# Side-chain replacements in a nanobody against a DUF4102 protein

The starting design was a 122-residue nanobody, modelled with its third complementarity-determining region (CDR3) and one face of its framework against a DUF4102 domain-containing protein from Betaproteobacteria.

Target sequence: MKLSKQQKEDLIKELSLPWGSVNLMCDGYLVSLNVERKTAMTFRVYTYVNGLMKAAWVIGSNPAPEQKFLRQSVRPNLSPAKRSKMEKALGKRHVSKDPYFSGSYTIYLPDWSTGKAAINHLCKVCESITIPSKAEAQAIIEAGAAAAKQSKESKHESEEQRAAA

Starting nanobody: EVQLVESGGGVVQPGRSLRLSCAASGFTVSDGFMHWVRQAPGKGLEWIGNIDSDGSTDYNPSLKSLVTISRDDSTNTLYLQMNSLRAEDTAIYYCARMNDPVYGYADFDEYWGKGTLVTVSS

Modelled complex:
């Protein structure tokens, strides 16, 4: 089920505020969008899935279902400056036709410039979107944080046991 | 200023091994996750693996038997050891600094090196 026009407008309005926060159930995942400070002078909208954002999700060839909720960013293999140097050395035709020099790559990033962009993306990629209660959302977020903390503690304890032996 | 510079690429025969280096400056490699990622011509990025601050590693399951990530904290350098190289391992290899944000503390930063080319050819 999709969001109504009024629901989308209300969510976008919340995400226009510093520290604005919304929670959505998207295809069985809790997707949280939070307006958070990136620098002293800037805010962006950040995506969390079941209370987490993992750097491993950023790389498209390490497939994860959470990637569909993230912002796709396509970047050239060569920076503009490096491309100019190669074009001067080899010619524009050569650089444009060689897949090595002309190629690009895709990454999946958690941050959006606006809440509208984030909400529109979720509406586009998700089959079902609903608005959970605050209690439901908080429980999922706390469970994710607890699971992540537990995993780190178990890994640390195992490594300490190996070192002591 | 954060910088990552990969080196050690070049032409190598199939079946041989190669070690790539990533010299880091402007931060300490052991303060978070460091990653290796590669891109074959005309293909998307392929995550190779990472190493956490405590030295533990995680790998792409399809590459796990062929690669080893390590680091040298005294030289602030990340390494990728690749064994039994094949033509399909031809790619630009990147090191990257990417940390998992903690919920409510969104300090996600990404830094990439410029890449080093590895060509596996007879």
């Amino acid at each position: 089920m999709k969001l109504s026009k009024q629901q989308k407008e209300d969510l976008i309005k919340e995400l226009s505020l510093p520290w604005g926060s919304v929670n959505l159930m998207c295809d069985g995942y809790l997707v949280s969008l939070n307006v958070e400070r990136k620098t002293a002078m800037t805010f962006r909208v950040y995506t969390y899935v079941n209370g987490l954002m993992k750097a491993a999700w950023v790389i498209g060839s390490n497939p994860a279902p959470e990637q569909k909720f993230l912002r796709q960013s396509v970047r050239p293999n060569l920076s503009p400056a490096k491309r100019s140097k190669m074009e001067k050395a080899l010619g524009k035709r050569h650089v444009s036709k060689d897949p090595y020099f002309s190629g690009s790559y895709t990454i999946y990033l958690p941050d959006w410039s606006t809440g509208k962009a984030a909400i529109n993306h979720l509406c586009k990629v998700c089959e079902s979107i609903t608005i959970p209660s605050k209690a439901e959302a908080q429980a999922i977020i706390e469970a994710g944080a607890a699971a992540a903390k537990q995993s780190k503690e178990s890994k640390h304890e195992s490594e300490e046991q190996r070192a002591a032996a | 200023e954060v910088q990552l510079v990969e080196s050690g690429g070049g032409v190598v025969q199939p079946g041989r091994s190669l070690r790539l280096s990533c010299a880091a400056s402007g931060f300490t490699v052991s303060d978070g996750f460091m990653h290796w990622v590669r891109q074959a011509p005309g293909k998307g990025l392929e995550w190779i693996g990472n190493i956490d601050s405590d030295g533990s590693t995680d790998y792409n399951p399809s590459l796990k038997s062929l690669v080893t990530i390590s680091r040298d904290d005294s030289t602030n350098t990340l390494y990728l050891q690749m064994n039994s190289l094949r033509a399909e391992d031809t790619a630009i290899y990147y090191c990257a600094r990417m940390n998992d944000p903690v919920y409510g503390y969104a300090d996600f930063d990404e830094y990439w090196g410029k890449g080093t080319l590895v060509t596996v050819s007879s």

Every structure and binding outcome described here came from computation rather than experiment. Residues are numbered sequentially along each chain, not by an antibody convention.

In the framework, binder Val37, Leu45, Trp47 and Trp112 gathered around target Ile59, while binder Pro41, Ile92 and Leu117 met target Tyr100. In CDR3, Asp100 hydrogen-bonded to the backbone of target Ala55, Tyr103 and Ala106 lay against the target's strands, and Glu110 formed a salt bridge with target Arg75. Each variant was built on the best design so far, called the baseline.

## Asp54→Gly and Tyr103→Phe

Together, Asp54→Gly and Tyr103→Phe greatly improved predicted binding. Without its hydroxyl, the ring at binder position 103 left target Ser32, Tyr48, Gly51 and Ile141 for Asn34 and Glu36. Position 54, in CDR2, made no lasting contact in either form.

Binder Ala106 lost a backbone hydrogen bond to target Glu36, but binder Gly42 gained one to target Pro99, and binder Asp107 paired with target Lys38. These new links may have contributed, although neither replacement could be credited alone. Both entered the baseline.

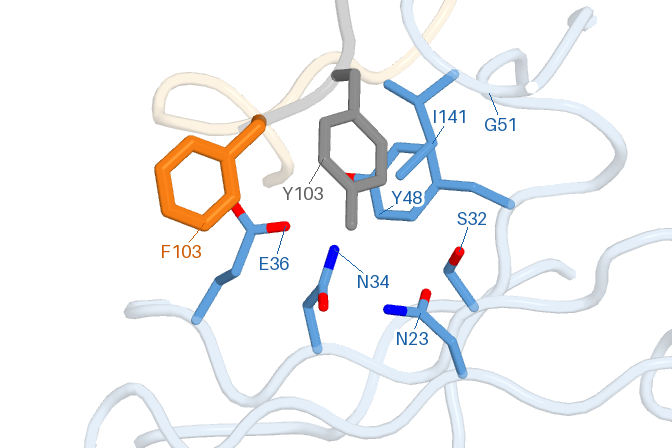
Tyr103→Phe near target Asn34, Glu36 and Tyr48, with the old side chain gray, the new one orange and target residues blue. Dashes in these pictures mark polar contacts in a single prediction; the discussion ignores those that don't recur across predictions.

## Asp100→Thr and Tyr105→Phe

The model suggested that Asp100→Thr with Tyr105→Phe left affinity far lower than before. The variant could not be placed reliably on the target. In the baseline, binder Asp100 lay against target Met53 and Lys54 and bonded to the Ala55 backbone, whereas binder Tyr105 only grazed target Glu36. Threonine may have been a poor substitute for the carboxylate, but the two effects were not separated.

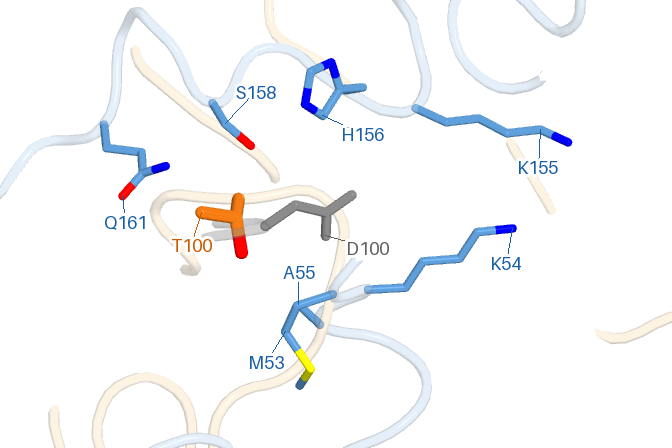
Asp100→Thr, overlaid on the baseline pose, near target Met53, Lys54 and Ala55.

## Phe33→Gln and Val102→Tyr

With Phe33→Gln and Val102→Tyr, binding was likely to be much poorer. No dependable complex emerged. Binder Phe33, in CDR1, had made no lasting contact, while the backbone of binder Val102 had bonded to target Tyr48. Exchanging a compact, branched side chain for a large ring may have disturbed CDR3.

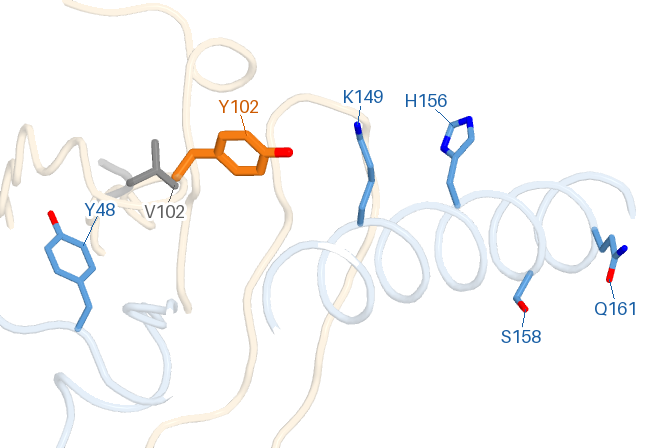
Val102→Tyr with target Tyr48, Lys149 and His156.

## Asp107→Tyr and Phe108→Met

The binder carrying Asp107→Tyr and Phe108→Met fell far short of the baseline in predicted binding. Its placement was uncertain. The pair removed both the charge that met target Lys38 and the ring that rested on target Val58, Leu109 and Pro110, and either loss could have mattered.

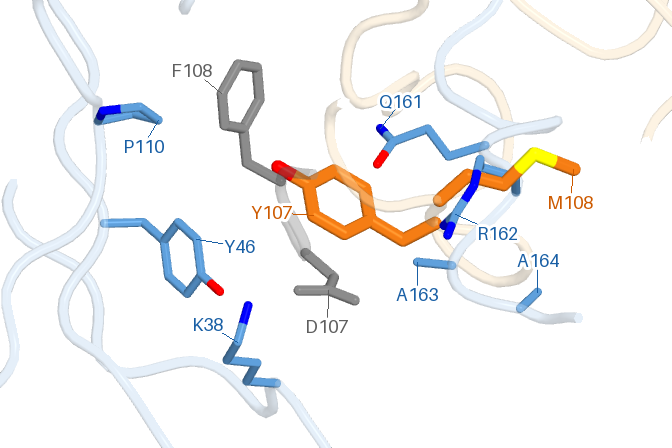
Asp107→Tyr and Phe108→Met, overlaid on the baseline pose, near target Lys38, Tyr46 and Pro110.

## Asp52→Gly and Ala106→Ser

Asp52→Gly with Ala106→Ser weakened predicted binding. Binder position 52 had no persistent contact before or after. Serine at 106 kept alanine's contact with target Tyr46 but traded packing against target Glu36 for a backbone hydrogen bond. Meanwhile, binder Pro41 and Gly42 lost their hold on target Pro99, which may have outweighed any local gain.

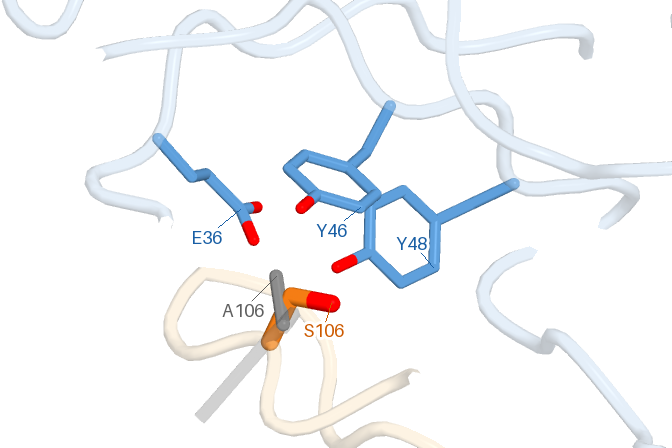
Ala106→Ser beside target Glu36, Tyr46 and Tyr48.

## Ser53→Val and Tyr105→Ile

According to the model, Ser53→Val with Tyr105→Ile left affinity much lower. Local contacts explained little: binder position 53 remained unengaged, and isoleucine at 105, like tyrosine, only brushed the target. The effect may have been indirect, since binder Gly42 lost its bond to target Pro99 and binder Asp107 its salt bridge with target Lys38.

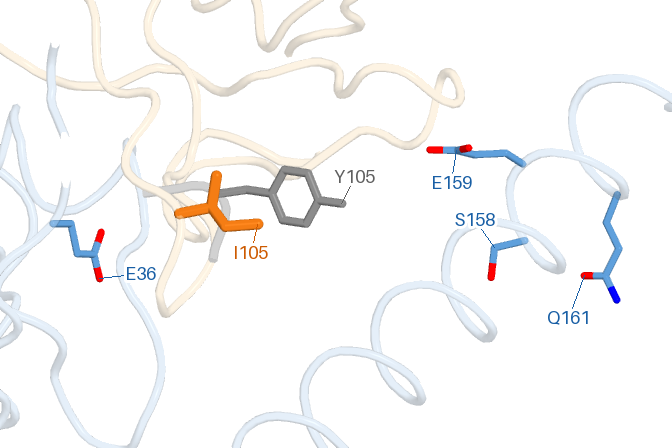
Tyr105→Ile with target Glu36, Ser158, Glu159 and Gln161.

## Glu110→Asp and Tyr111→Leu

Once Glu110→Asp and Tyr111→Leu were made, binding was expected to be far poorer. The model found no convincing arrangement. Aspartate kept the charge but was a methylene shorter, perhaps too short to reach target Arg75. Binder Tyr111 had no regular target partner, though it might have supported the loop.

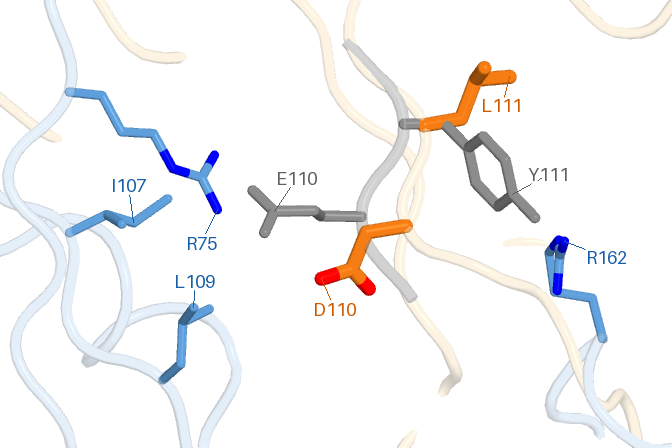
Glu110→Asp and Tyr111→Leu, overlaid on the baseline pose, near target Arg75, Ile107 and Leu109.

## Asp100→Pro and Phe103→Tyr

The variant bearing Asp100→Pro and Phe103→Tyr greatly underperformed the baseline in modelled binding. Its position on the target was unresolved. Proline restricted the backbone and could not reproduce aspartate's hydrogen bond to target Ala55, a plausible cause that this pair did not isolate.

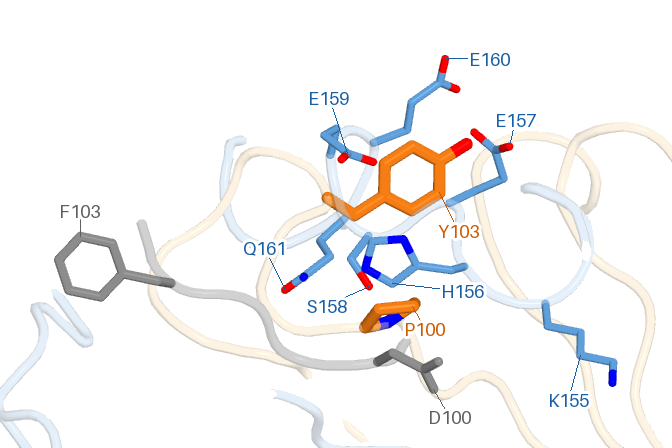
Asp100→Pro and Phe103→Tyr, overlaid on the baseline pose, with target Lys155 through Gln161.

## Tyr105→Phe and Tyr111→Arg

Tyr105→Phe with Tyr111→Arg sharply weakened predicted binding. No trustworthy complex resulted, which the earlier contacts did not explain, as neither binder tyrosine had engaged the target much. One or both may have helped shape CDR3.

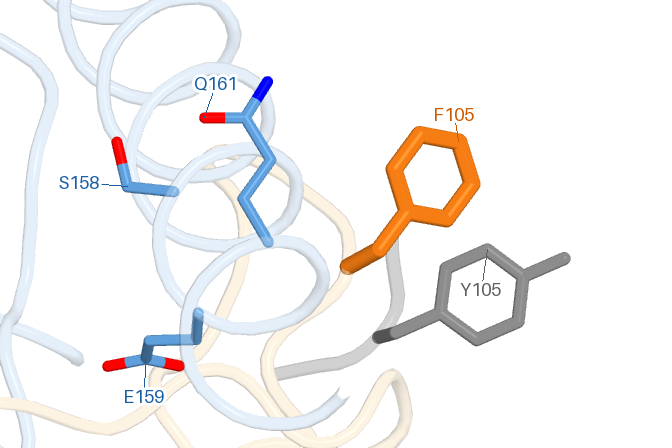
Tyr105→Phe with target Ser158, Glu159 and Gln161.

## Pro101→Ile and Asp107→Phe

The model indicated that Pro101→Ile with Asp107→Phe lowered affinity. Proline had rested against target Met53; isoleucine, which unlike proline has a backbone NH, hydrogen-bonded to that residue's backbone. However, binder Phe107 could not pair with target Lys38 and only skimmed Glu36 and Arg37. The binder also shifted and lost contacts with target Pro99, probably offsetting the new bond.

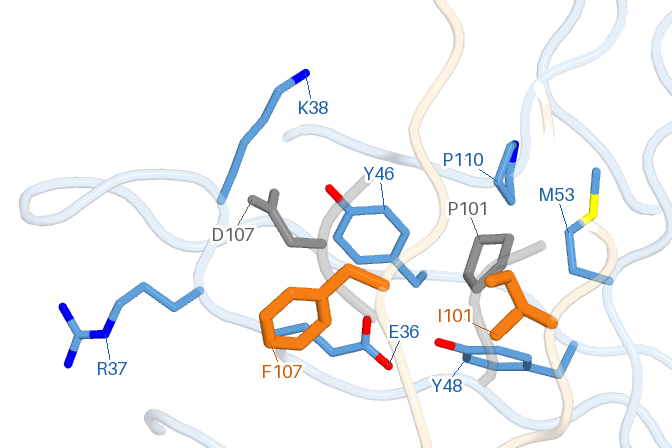
Pro101→Ile and Asp107→Phe near target Glu36, Arg37, Lys38 and Met53.

## Phe33→Gln and Phe103→Tyr

With Phe33→Gln and Phe103→Tyr in place, binding was likely to be better. Binder Tyr103 kept the packing against target Asn34 and Glu36 and added a backbone hydrogen bond to target Tyr48, while binder Gln33 lightly touched target Ala55. Their contributions could not be separated, and both were carried forward.

Each had appeared earlier in an unfavorable pair, which suggested that their partners, Val102→Tyr and Asp100→Pro, had caused those losses.

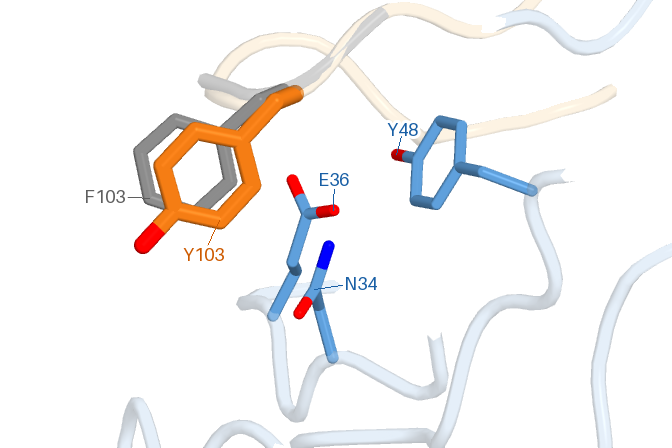
Phe103→Tyr beside target Asn34, Glu36 and Tyr48.

## Pro101→Val and Glu110→Arg

The binder carrying Pro101→Val and Glu110→Arg underperformed the new baseline in computed binding. Valine also formed a backbone bond with target Met53. The charge reversal at binder position 110, however, removed the salt bridge with target Arg75 and may have introduced repulsion. The binder shifted, and its Val37 lost contact with target Ile59.

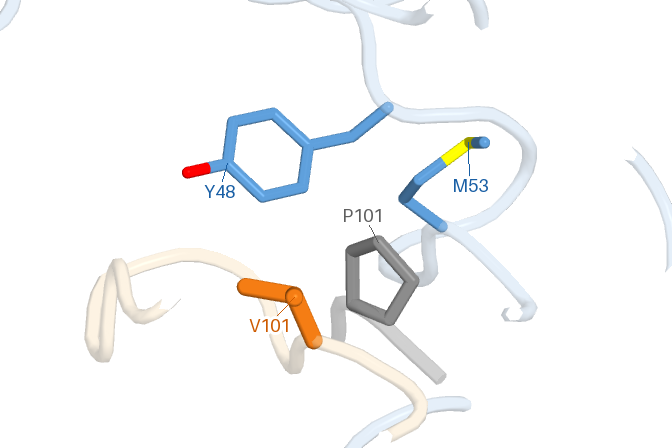
Pro101→Val near target Tyr48 and Met53, with the earlier binder overlaid on the new pose.

## Gly54→Asp and Pro101→Phe

Gly54→Asp with Pro101→Phe improved predicted binding. Binder Phe101 made the backbone bond to target Met53 and also packed against target Tyr46, Tyr48, Met53 and Pro110. Its ring apparently filled an aromatic, nonpolar patch beyond the reach of proline, valine or isoleucine.

Nearby, binder Val102 gave up its bond to target Tyr48 and settled against Leu52, and binder Tyr103 gained hydrogen bonds to target Ser21 and Asn34. Binder position 54 still had no lasting contact, making phenylalanine the likelier, though unproven, contributor. Both replacements joined the baseline.

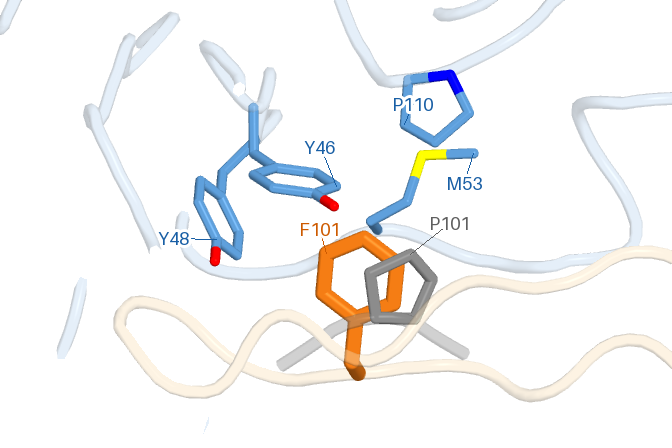
Pro101→Phe among target Tyr46, Tyr48, Met53 and Pro110.

## His35→Tyr and Ala106→Phe

The model suggested that His35→Tyr with Ala106→Phe left affinity far lower. Binder Tyr35 reached target Ala56 as well as Ala55. Binder Phe106 still met target Glu36 and Tyr46 but lacked alanine's backbone bonds to Glu36 and Tyr48, and binder Phe101 lost contact with target Tyr46 and Pro110. The rings at 101 and 106 may have competed for space.

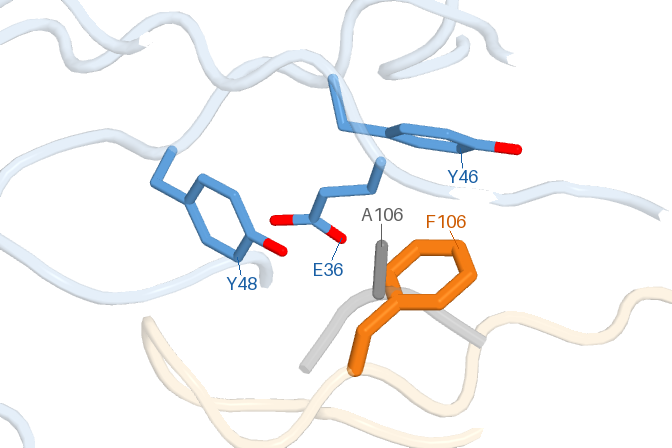
Ala106→Phe beside target Glu36, Tyr46 and Tyr48.

## Asp100→Tyr and Tyr103→Ser

After Asp100→Tyr and Tyr103→Ser, binding was likely to be much poorer. No reliable placement was found. Serine was presumably too small to cover target Ser32, Tyr48 and Ile141 while bonding to Ser21 and Asn34, and a bulky ring had displaced the aspartate that bonded to target Ala55.

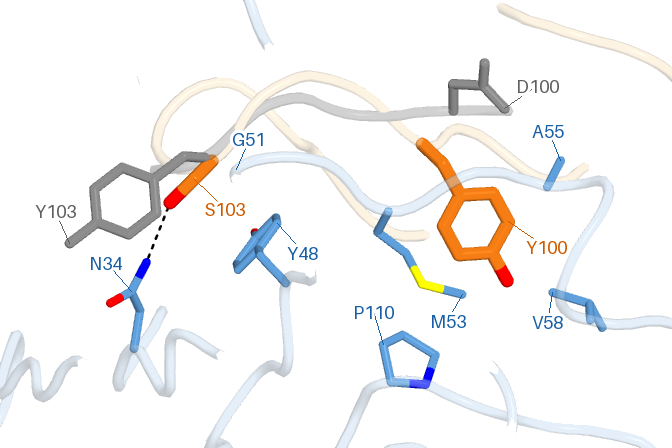
Asp100→Tyr and Tyr103→Ser near target Asn34, Tyr48, Met53 and Ala55.

## The final design and what the target favors

The best design was the variant that introduced Gly54→Asp and Pro101→Phe, and its predicted binding was far better than that of the start. Because binder positions 54 and 103 had returned to their starting residues, its net replacements were Phe33→Gln and Pro101→Phe.

Final nanobody: EVQLVESGGGVVQPGRSLRLSCAASGFTVSDGQMHWVRQAPGKGLEWIGNIDSDGSTDYNPSLKSLVTISRDDSTNTLYLQMNSLRAEDTAIYYCARMNDFVYGYADFDEYWGKGTLVTVSS

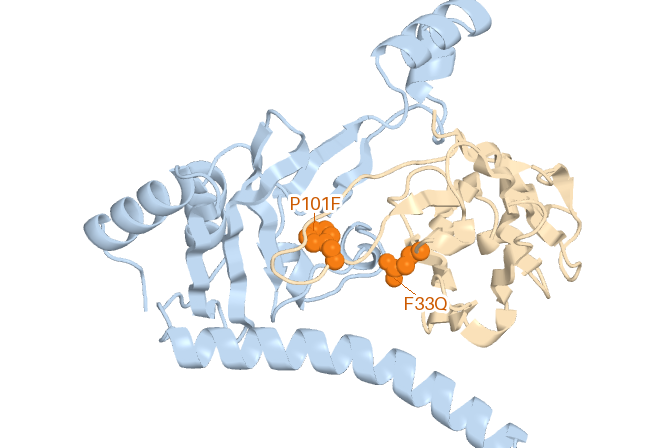
The final complex, with the target pale blue, the binder pale orange and side chains that differ from the start as orange spheres.

The predictions favored a hydrophobic framework face around target Ile59 and Tyr100, although those binder residues were never varied. Loss of the neighboring backbone bond between binder Gly42 and target Pro99 repeatedly accompanied weaker predicted binding.

In CDR3, they favored aspartate at 100 for the backbone of target Ala55, phenylalanine at 101 for the patch around target Tyr46 and Met53, and tyrosine at 103 for combined packing and hydrogen bonding, though phenylalanine was also accommodated there. Compact residues suited 102 and 106, and Phe108 covered nonpolar target surface. Acidic side chains met the target's positive charges: binder Glu110 paired with target Arg75, and binder Asp107 or, in the final design, Asp109 paired with target Lys38.

Because replacements came in pairs, advice on any single position remained an inference. With that limit, the predictions argued against adding bulk at binder positions 102 or 106, shrinking 103, replacing the acids at 100, 107 or 110, and treating the tyrosines at 105 and 111 as dispensable merely because they made little contact with the target.